Scientist: One aspartate stands out on a strand of the target, surrounded by positive side chains from the starting antibody. The target is a TusA-related sulfurtransferase from Betaproteobacteria, possibly just one domain of it: MKTLDVCGLSCPEPVVRTQAALKALPAGESLAVLADTATARDNILRTATQAGCRVRADNDGDAFRIVLTKA

The starting antibody Fv is: VH: QVQLQESGPGLVKPSETLSLTCTVSGGSVTSSGYKWGWIRQPPGKGLEWIGSIRYNGYTKYNPSLKSRVTISVDTSKNQFSLKMNSMTAADTAVYYCARFPLIDDDPGENLNAEDGNYWGQGTLVTVSS VL: QSALTQPPSVSGAPGQRVAISCTGSSANKGLWDDVHWYQQLPRTAPKLLIYGDDERPSGVPDRFSGSQSGTSASLVITGLQPEDEADYFCQSLGFPGRALVFGTGTKVTVL

Predicted complex (target, then binder):
Amino acid sequence: MKTLDVCGLSCPEPVVRTQAALKALPAGESLAVLADTATARDNILRTATQAGCRVRADNDGDAFRIVLTKA
Amino acid sequence: QVQLQESGPGLVKPSETLSLTCTVSGGSVTSSGYKWGWIRQPPGKGLEWIGSIRYNGYTKYNPSLKSRVTISVDTSKNQFSLKMNSMTAADTAVYYCARFPLIDDDPGENLNAEDGNYWGQGTLVTVSS
Amino acid sequence: QSALTQPPSVSGAPGQRVAISCTGSSANKGLWDDVHWYQQLPRTAPKLLIYGDDERPSGVPDRFSGSQSGTSASLVITGLQPEDEADYFCQSLGFPGRALVFGTGTKVTVL
């Protein structure tokens, strides 16, 4: 599973980079996104859900690991 | 072709602070697709990640070293730096600077065997008692 | 940060096949992220050999291959050559915070 690290990036960069990575992701495959704020986590979850992905977020120390699976 | 070169003292006294600088040429520390990292290797042993920084100052550190490590970037000099406090003999190692992508297989950054030179050549730091 | 576990050494004659395993520790809760492999020739910096589990950078011979099963990764060298004598490190991300984690390293000896 590939990991996209968007920690430290200001809005809207976490979502913009996640959308670009999802566009390149083959159907049925998964992407991990590492975000350092709850706001970035929630925006990524919302955006990916609206795009039809299955989504899951977990705490990973001081960060959030968000797993997106493309339909 | 990006090149990285470490500079700093080769000898540090116990309890003192190590200060190393990595100079980037053929590219820019402000390149938005990258993290700039420090890795060390004790003689005859494995590699240990120390931490990384982005051009905007965001840092991430190895939790085992975090209390005594500071990484910084100087965009005007195209450099990034490592400070490590309270050095001991166990910190004797070759110190490398390196560039890492934000996503491991970003196709916008063509990886080849020559791109394996995204590491500096390393500098030995000896902590003498 | 726990290192990924590799065998300390493997050996083979020229032309033979060698394999290097890379396994996650219990502290890392297995091996879930992509695995990268580095070759380190004596007195040189590590060089990227395999990325994204199984992708070769341009210029890396196809006798080097990688794979991952979700609990372990493997680097395979076929047609072993004398110049393949080096240290090999796997690298992935670890819990917590997806810190960069290297393997313990494997010395490949060509007999």

How do the two meet?

Colleague: That aspartate, Asp5, forms salt bridges with H:Lys35, H:Arg54 and H:Lys60, while the light chain covers the target's N-terminus and the area around Arg65. H: and L: mark the antibody's heavy and light chains, numbered sequentially, and target residues have no prefix. All structures and outcomes here come from computation, not experiment.

Scientist: In CDR-H3, H:Ile103 rests against Leu4. What does H:p.Ile103Tyr do?

Colleague: The predicted effect is neutral. Tyrosine also rests on Leu4, and L:Leu31 picks up Met1, but H:Leu102 loses its backbone hydrogen bond with Asp5. These shifts may cancel out.

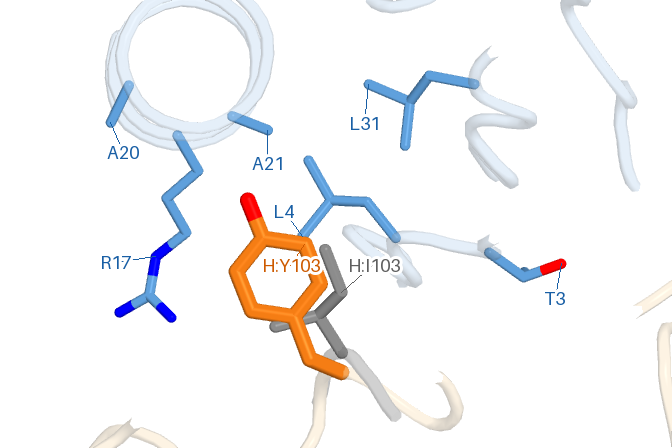
H:p.Ile103Tyr near Leu4, Ala21 and Leu31, with the old side chain gray, the new one orange and target residues blue. The close-ups each come from a single predicted structure, whose polar contacts are dashed; the text counts only contacts that most of the models share.

Scientist: Next is H:p.Tyr58Thr + L:p.Pro96Arg + L:p.Arg98Ile. H:Tyr58 in CDR-H2 covers Cys7, Gly8 and Asp36. In CDR-L3, L:Pro96 grazes Asp60 and Gly61, while L:Arg98 lies against Leu34 and Arg65 and pairs with Asp60.

Colleague: This design is far less likely to bind, by the model, and has no reliable pose. Losing the aromatic cover or the proline's rigidity could matter, but the edits cannot be separated.

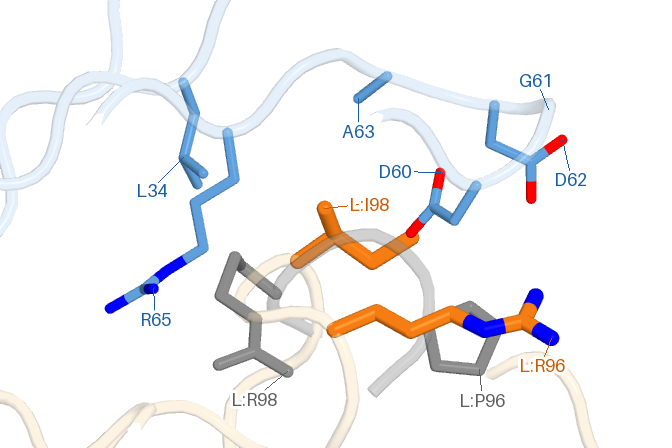
L:p.Pro96Arg and L:p.Arg98Ile near Leu34, Asp60 and Arg65.

Scientist: And H:p.Leu102Tyr + L:p.Asp33Glu + L:p.Phe95Trp? H:Leu102 has that backbone bond with Asp5, L:Asp33 in CDR-L1 bonds to Thr3 and Arg65, and L:Phe95 leans on Asp60.

Colleague: The predicted effect is negative, with the pose uncertain. Every replacement is larger, so crowding is plausible, though no single edit can be blamed.

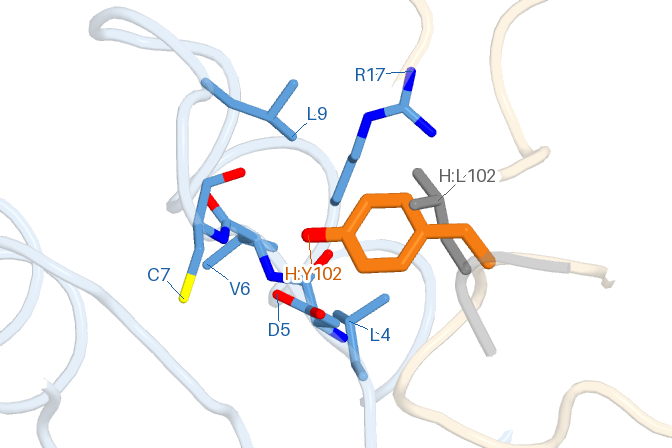
H:p.Leu102Tyr laid onto the parent pose, near Leu4, Asp5 and Arg17.

Scientist: What about L:p.Asp33Asn alone, at the residue that hydrogen-bonds to Thr3 and forms a salt bridge with Arg65?

Colleague: Binding becomes less likely by the model, which cannot place the design with confidence. Asparagine keeps the shape but drops the charge, suggesting that attraction to Arg65 matters here.

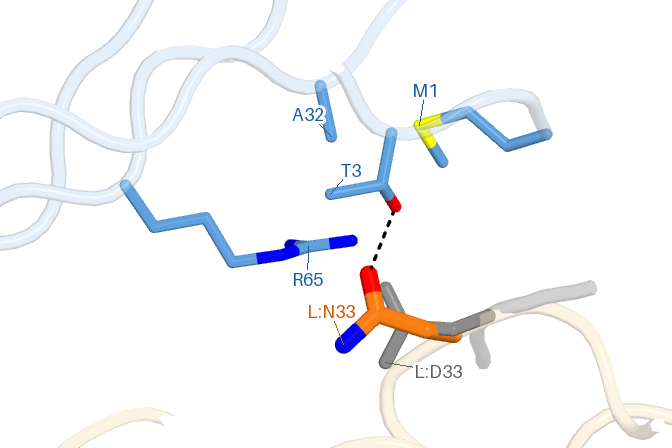
L:p.Asp33Asn near Thr3 and Arg65.

Scientist: Its neighbor L:Asp34 hydrogen-bonds to the Met1 backbone and nestles against Met1 and Lys2. How does L:p.Asp34Gly fare?

Colleague: It has a negative predicted effect, again without a dependable pose. Glycine removes the side chain and adds flexibility, which may loosen the loop's hold on the N-terminus.

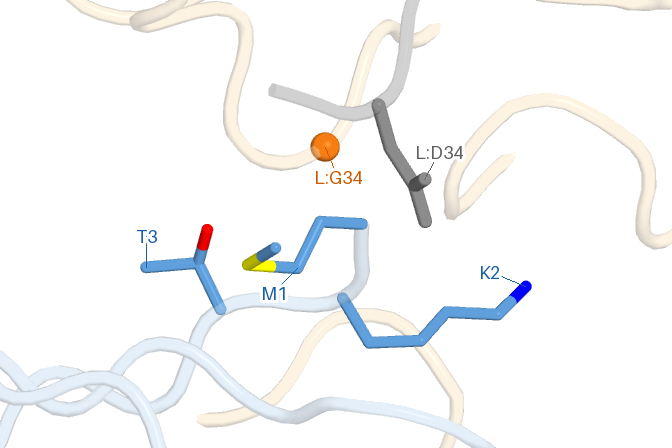
L:p.Asp34Gly near Met1, Lys2 and Thr3.

Scientist: In CDR-H1, the backbone of H:Ser32 hydrogen-bonds to Arg17 on a target helix. What comes of H:p.Ser32Asp?

Colleague: The prediction hardly moves, so the parent sequence stays. Aspartate forms a salt bridge with Arg17, but that may be worth little more than the hydrogen bond it replaces.

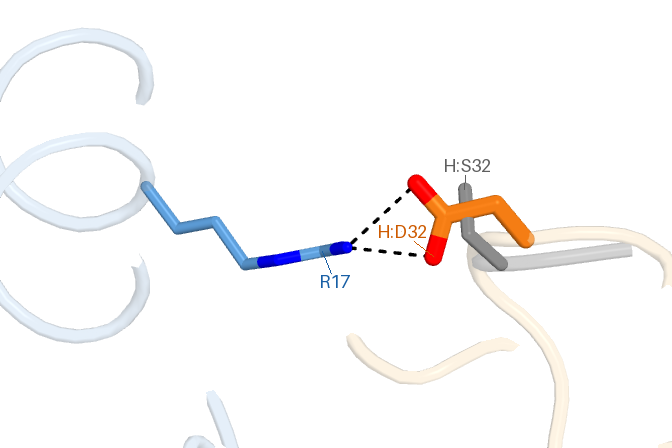
H:p.Ser32Asp beside Arg17.

Scientist: Then H:p.Leu102His, where the leucine's backbone pairs with Asp5?

Colleague: The predicted effect is strongly negative, and no trustworthy pose emerges. A backbone bond needs no particular side chain, so perhaps a polar ring fits poorly in the leucine's space.

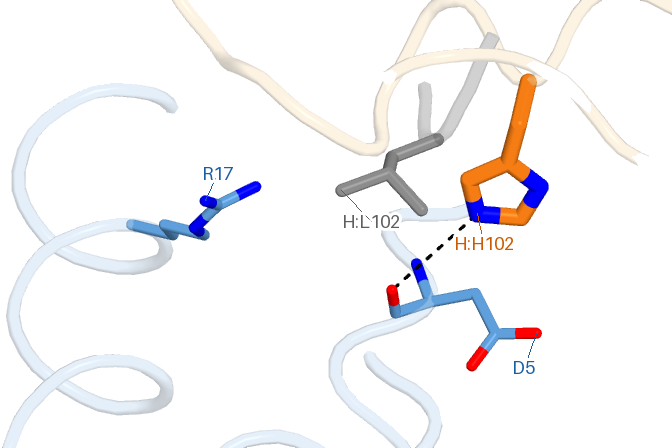
H:p.Leu102His near Asp5 and Arg17.

Scientist: Consider H:p.Lys35Arg + H:p.Asp105Ile + L:p.Asp53Arg. H:Lys35 pairs with Asp5, H:Asp105 touches Lys2, and L:Asp53 in CDR-L2 has no lasting contact.

Colleague: The design is about as likely to bind as the parent sequence, by the model. H:Arg35 preserves the salt bridge, while neither H:Ile105 nor L:Arg53 settles against the target. Either positive side chain seems able to serve Asp5.

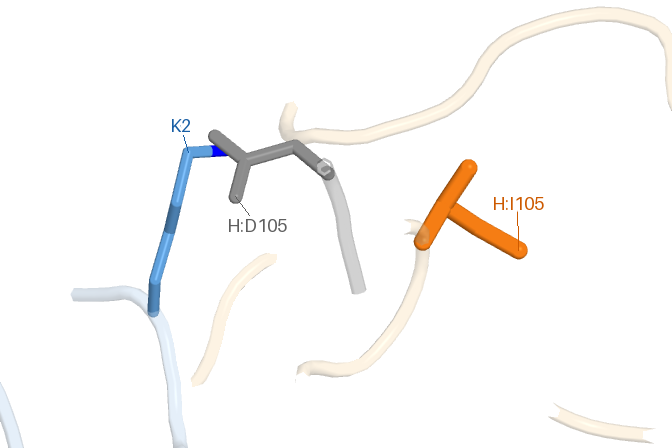
H:p.Asp105Ile near Lys2.

Scientist: L:Leu31 in CDR-L1 has no steady partner on the target. What happens with L:p.Leu31Glu?

Colleague: The predicted effect is positive, and this becomes the parent sequence. Glutamate lies against Met1 and forms salt bridges with Arg56 and Arg65. Matching those positive strand residues apparently outweighs a lost backbone bond between L:Gly97 and Asp60.

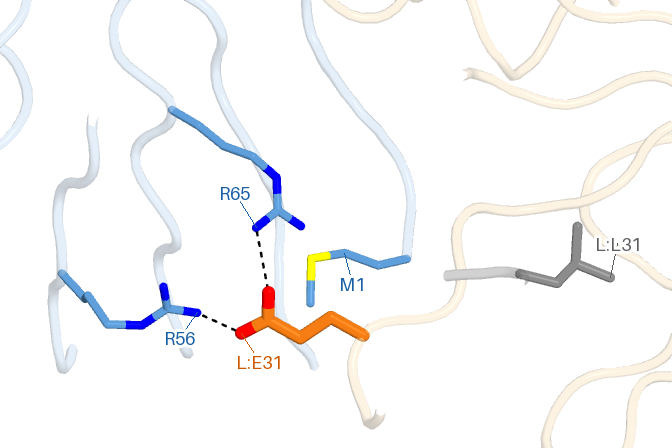
L:p.Leu31Glu near Met1, Arg56 and Arg65, with the old binder laid onto the new pose.

Scientist: On that background, what does L:p.Asp34Tyr do to the residue holding Met1 and Lys2?

Colleague: There is little predicted change, and the edit is not kept. Tyrosine touches only Lys2, the pose shifts, and H:Lys35 loses its salt bridge with Asp5, while H:Arg54 loses contacts with Leu9 and the Asp5 backbone. The contacts do not explain why this costs so little.

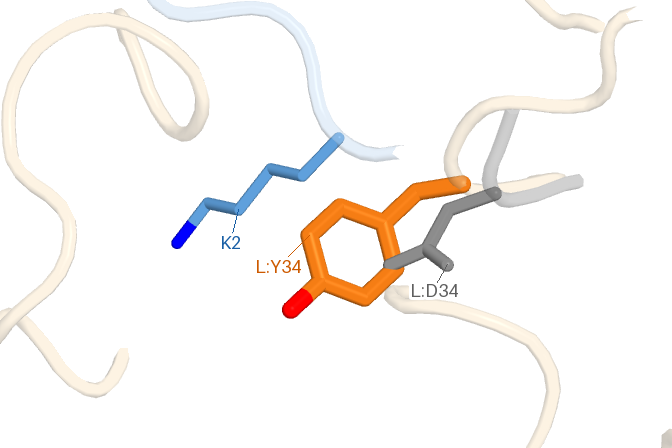
L:p.Asp34Tyr near Lys2, with the old binder laid onto the new pose.

Scientist: H:Tyr58 lies across the loop residues Cys7, Gly8 and Asp36. What about H:p.Tyr58Arg?

Colleague: By the model, that design is less likely to bind. Arginine makes a salt bridge with Asp36 but leaves Cys7 and Gly8, and heavy-chain contacts with Lys2, Leu9 and Arg17 disappear. A broad ring probably suits these loops better than a single charge pair.

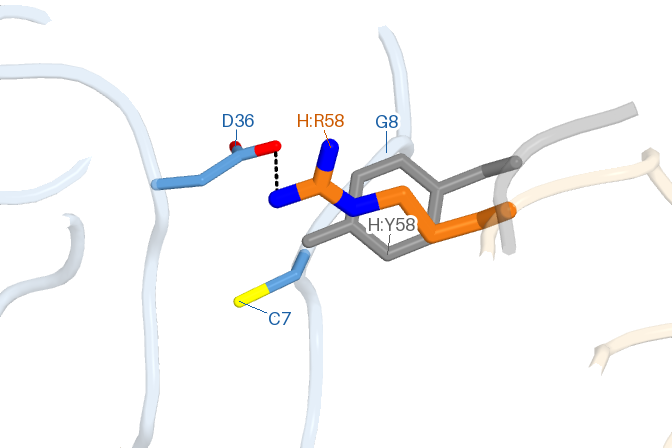
H:p.Tyr58Arg near Cys7, Gly8 and Asp36.

Scientist: And H:p.Ser32Lys, replacing the serine that hydrogen-bonds to Arg17?

Colleague: The predicted effect is negligible. Lysine only brushes Leu9 and Arg17, and H:Arg54 comes off Leu9. Since neither charge makes much difference, this position appears tolerant.

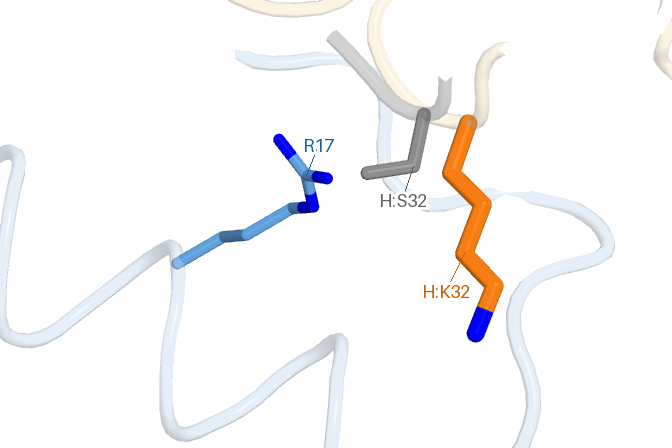
H:p.Ser32Lys beside Arg17.

Scientist: H:Ile103 now touches Lys2 as well as Leu4. How does H:p.Ile103Tyr fare in this parent sequence?

Colleague: It makes binding more likely, by the model, and is carried forward. Tyrosine spreads over Lys2, Thr3, Leu4, Ala21 and Leu31, between strands and helix. H:Asp104 gains contact with Lys2 and Thr3, including a hydrogen bond to the Thr3 backbone, though H:Arg54 leaves Leu9. The only difference from the earlier attempt is L:Glu31, which may favor a pose where the ring fits more fully.

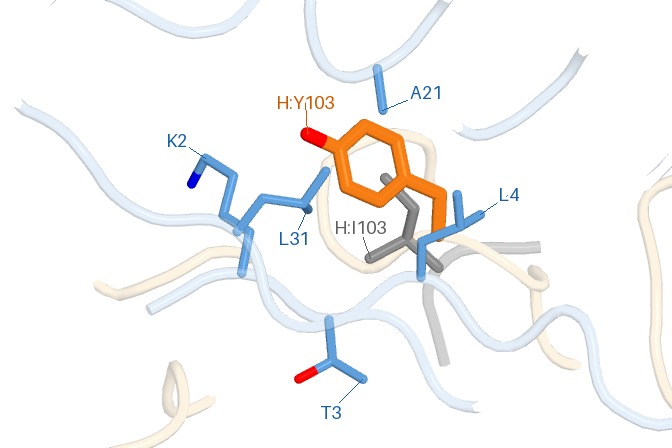
H:p.Ile103Tyr among Lys2, Thr3, Leu4, Ala21 and Leu31.

Scientist: Further along CDR-H3, H:Ala113 makes no regular contact with the target. What does H:p.Ala113Asp give?

Colleague: A negative predicted effect. Aspartate makes no steady contact either, yet H:Leu102 loses its backbone bond with Asp5, and H:Tyr103 leaves Thr3 and Ala21. The new charge may disturb the loop's shape.

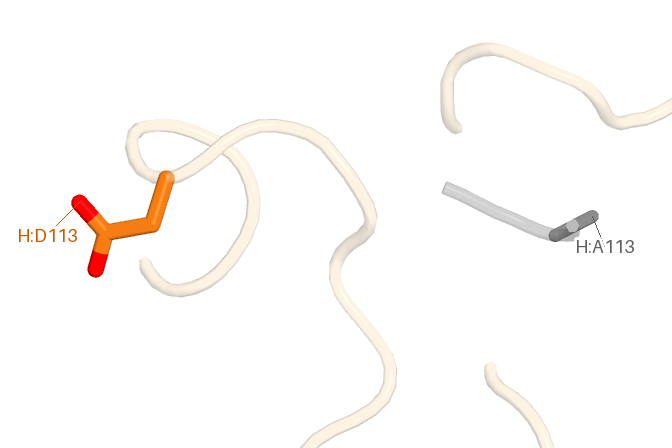
H:p.Ala113Asp, with the old binder laid onto the new pose and no target residue close enough to draw.

Scientist: L:Asp33 still pairs with Arg65. What does L:p.Asp33Asn do with L:Glu31 and H:Tyr103 present?

Colleague: Once more the design is less likely to bind, by the model. Asparagine just skims Met1, Thr3 and Arg65, so the nearby glutamate does not seem to make up for the missing salt bridge.

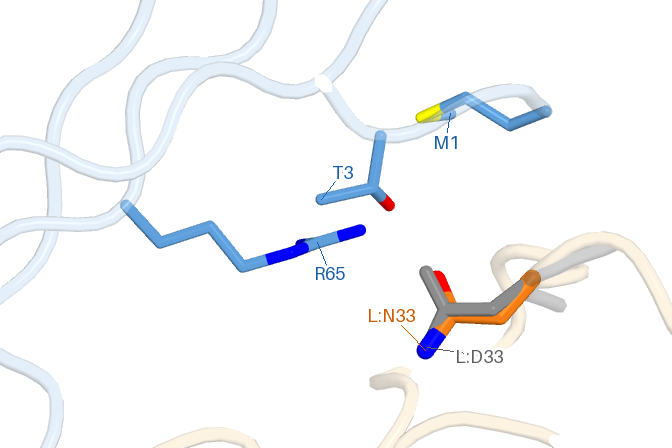
L:p.Asp33Asn near Met1, Thr3 and Arg65.

Scientist: Take L:p.Glu55Lys + L:p.Leu93Ile + L:p.Arg98Leu. L:Glu55 in CDR-L2 has no stable contact, and L:Leu93 touches Thr3. L:Arg98 lies on Leu34 and pairs with Asp60, but also sits against the like-charged Arg65.

Colleague: Together their predicted effect is positive, giving a new parent sequence. L:Ile93 meets Leu34, and L:Leu98 covers Leu34, Ala63 and Arg65. L:Phe95 gains contact with Arg65 and H:Leu102 with Asp5. Added nonpolar contact and relief of repulsion may outweigh the lost salt bridges from L:Arg98 to Asp60 and H:Lys60 to Asp5. H:Tyr103 also leaves Lys2, and L:Lys55 brings a like charge near that lysine, so not every edit necessarily helps.

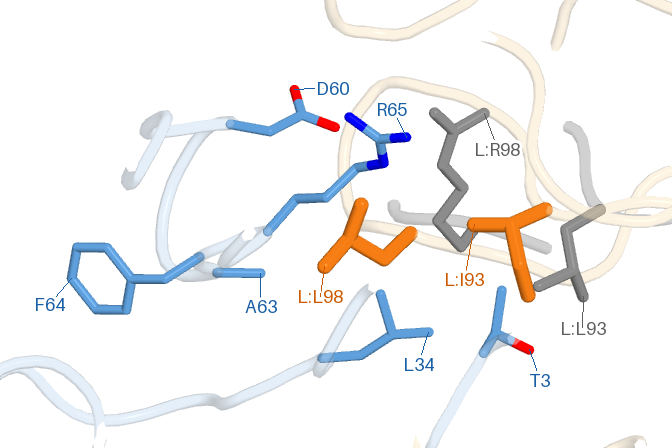
L:p.Leu93Ile and L:p.Arg98Leu near Leu34, Ala63 and Arg65.

Scientist: What about H:p.Gly33Gln + L:p.Asp33Asn + L:p.Asp34Ser? H:Gly33 grazes Arg17, L:Asp33 touches Thr3 and pairs with Arg65, and L:Asp34 holds Met1 and Lys2.

Colleague: The predicted effect is roughly nil, so the parent sequence stands. H:Gln33 still only grazes Arg17, and L:Asn33 hydrogen-bonds to Arg65. L:Ser34 keeps the backbone bond with Met1 and adds bonds to Thr3, while L:Asp53 replaces L:Trp32 as a partner for the Met1 backbone. This rearrangement may offset the charge lost from L:Asp33, though the background has changed too.

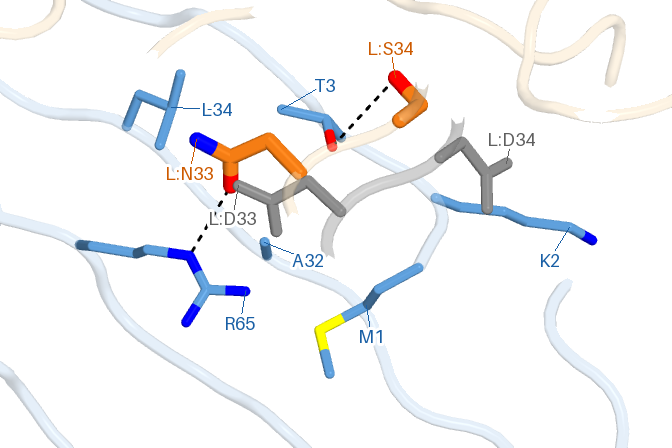
L:p.Asp33Asn and L:p.Asp34Ser near Met1, Thr3 and Arg65.

Scientist: L:Gly30 in CDR-L1 has no persistent target contact. What follows from L:p.Gly30Asp?

Colleague: The design is much less likely to bind, by the model. Aspartate finds no partner, H:Ser32 loses a hydrogen bond to Arg17, and L:Lys55 moves away from Lys2. Those changes hardly explain so large a drop. The loop may need a backbone shape that glycine adopts easily.

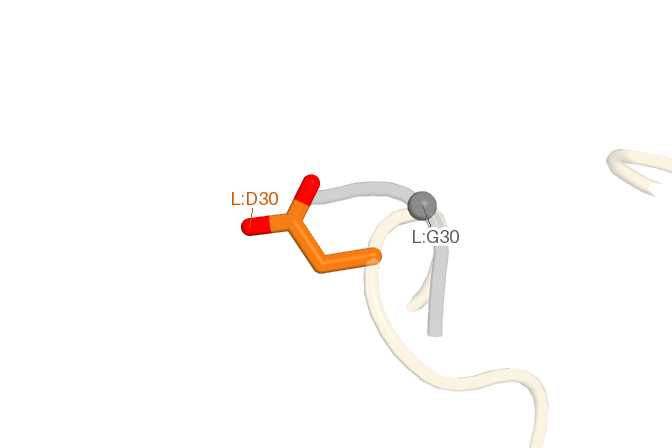
L:p.Gly30Asp, with no target residue close enough to draw.

Scientist: Which design comes out best overall?

Colleague: The one carrying H:p.Ile103Tyr + L:p.Leu31Glu + L:p.Glu55Lys + L:p.Leu93Ile + L:p.Arg98Leu. It has a confidently modelled interface and is far more likely to bind than the start, by the model: VH: QVQLQESGPGLVKPSETLSLTCTVSGGSVTSSGYKWGWIRQPPGKGLEWIGSIRYNGYTKYNPSLKSRVTISVDTSKNQFSLKMNSMTAADTAVYYCARFPLYDDDPGENLNAEDGNYWGQGTLVTVSS VL: QSALTQPPSVSGAPGQRVAISCTGSSANKGEWDDVHWYQQLPRTAPKLLIYGDDKRPSGVPDRFSGSQSGTSASLVITGLQPEDEADYFCQSIGFPGLALVFGTGTKVTVL

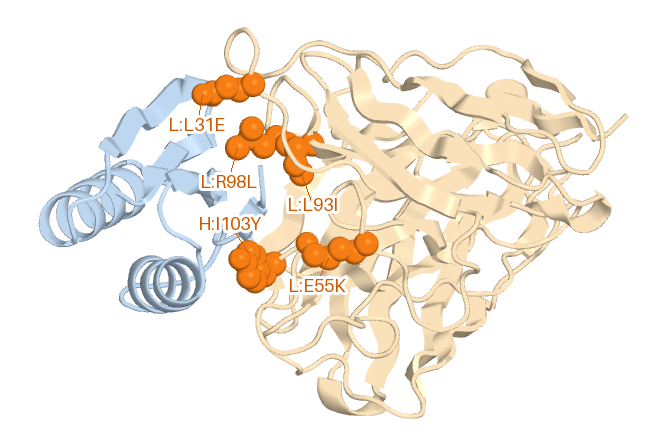
The whole final complex, with the target pale blue, the binder pale orange and side chains that differ from the start as orange spheres.

Scientist: So what does this target want from a binder?

Colleague: The predictions favor backbone pairing with Met1, Thr3 and Asp5, through CDR-L1 and through H:Leu102 and H:Asp104. Around it they favor matched charges, with H:Lys35 and H:Arg54 at Asp5, L:Glu31 at Arg56 and Arg65, and L:Asp33 also at Arg65. Aromatic rings suit H:Tyr58 over Cys7 and Gly8 and, with L:Glu31 present, H:Tyr103 between Leu4 and Ala21. Aliphatic side chains such as L:Ile93 and L:Leu98 appear to suit Leu34 and Ala63, although that evidence comes from combined edits.

The predictions disfavor histidine in place of H:Leu102, arginine for H:Tyr58, glycine for L:Asp34, and neutralizing L:Asp33 on its own. They also argue against aspartate at L:Gly30 or H:Ala113, small residues that may shape their loops without touching the target.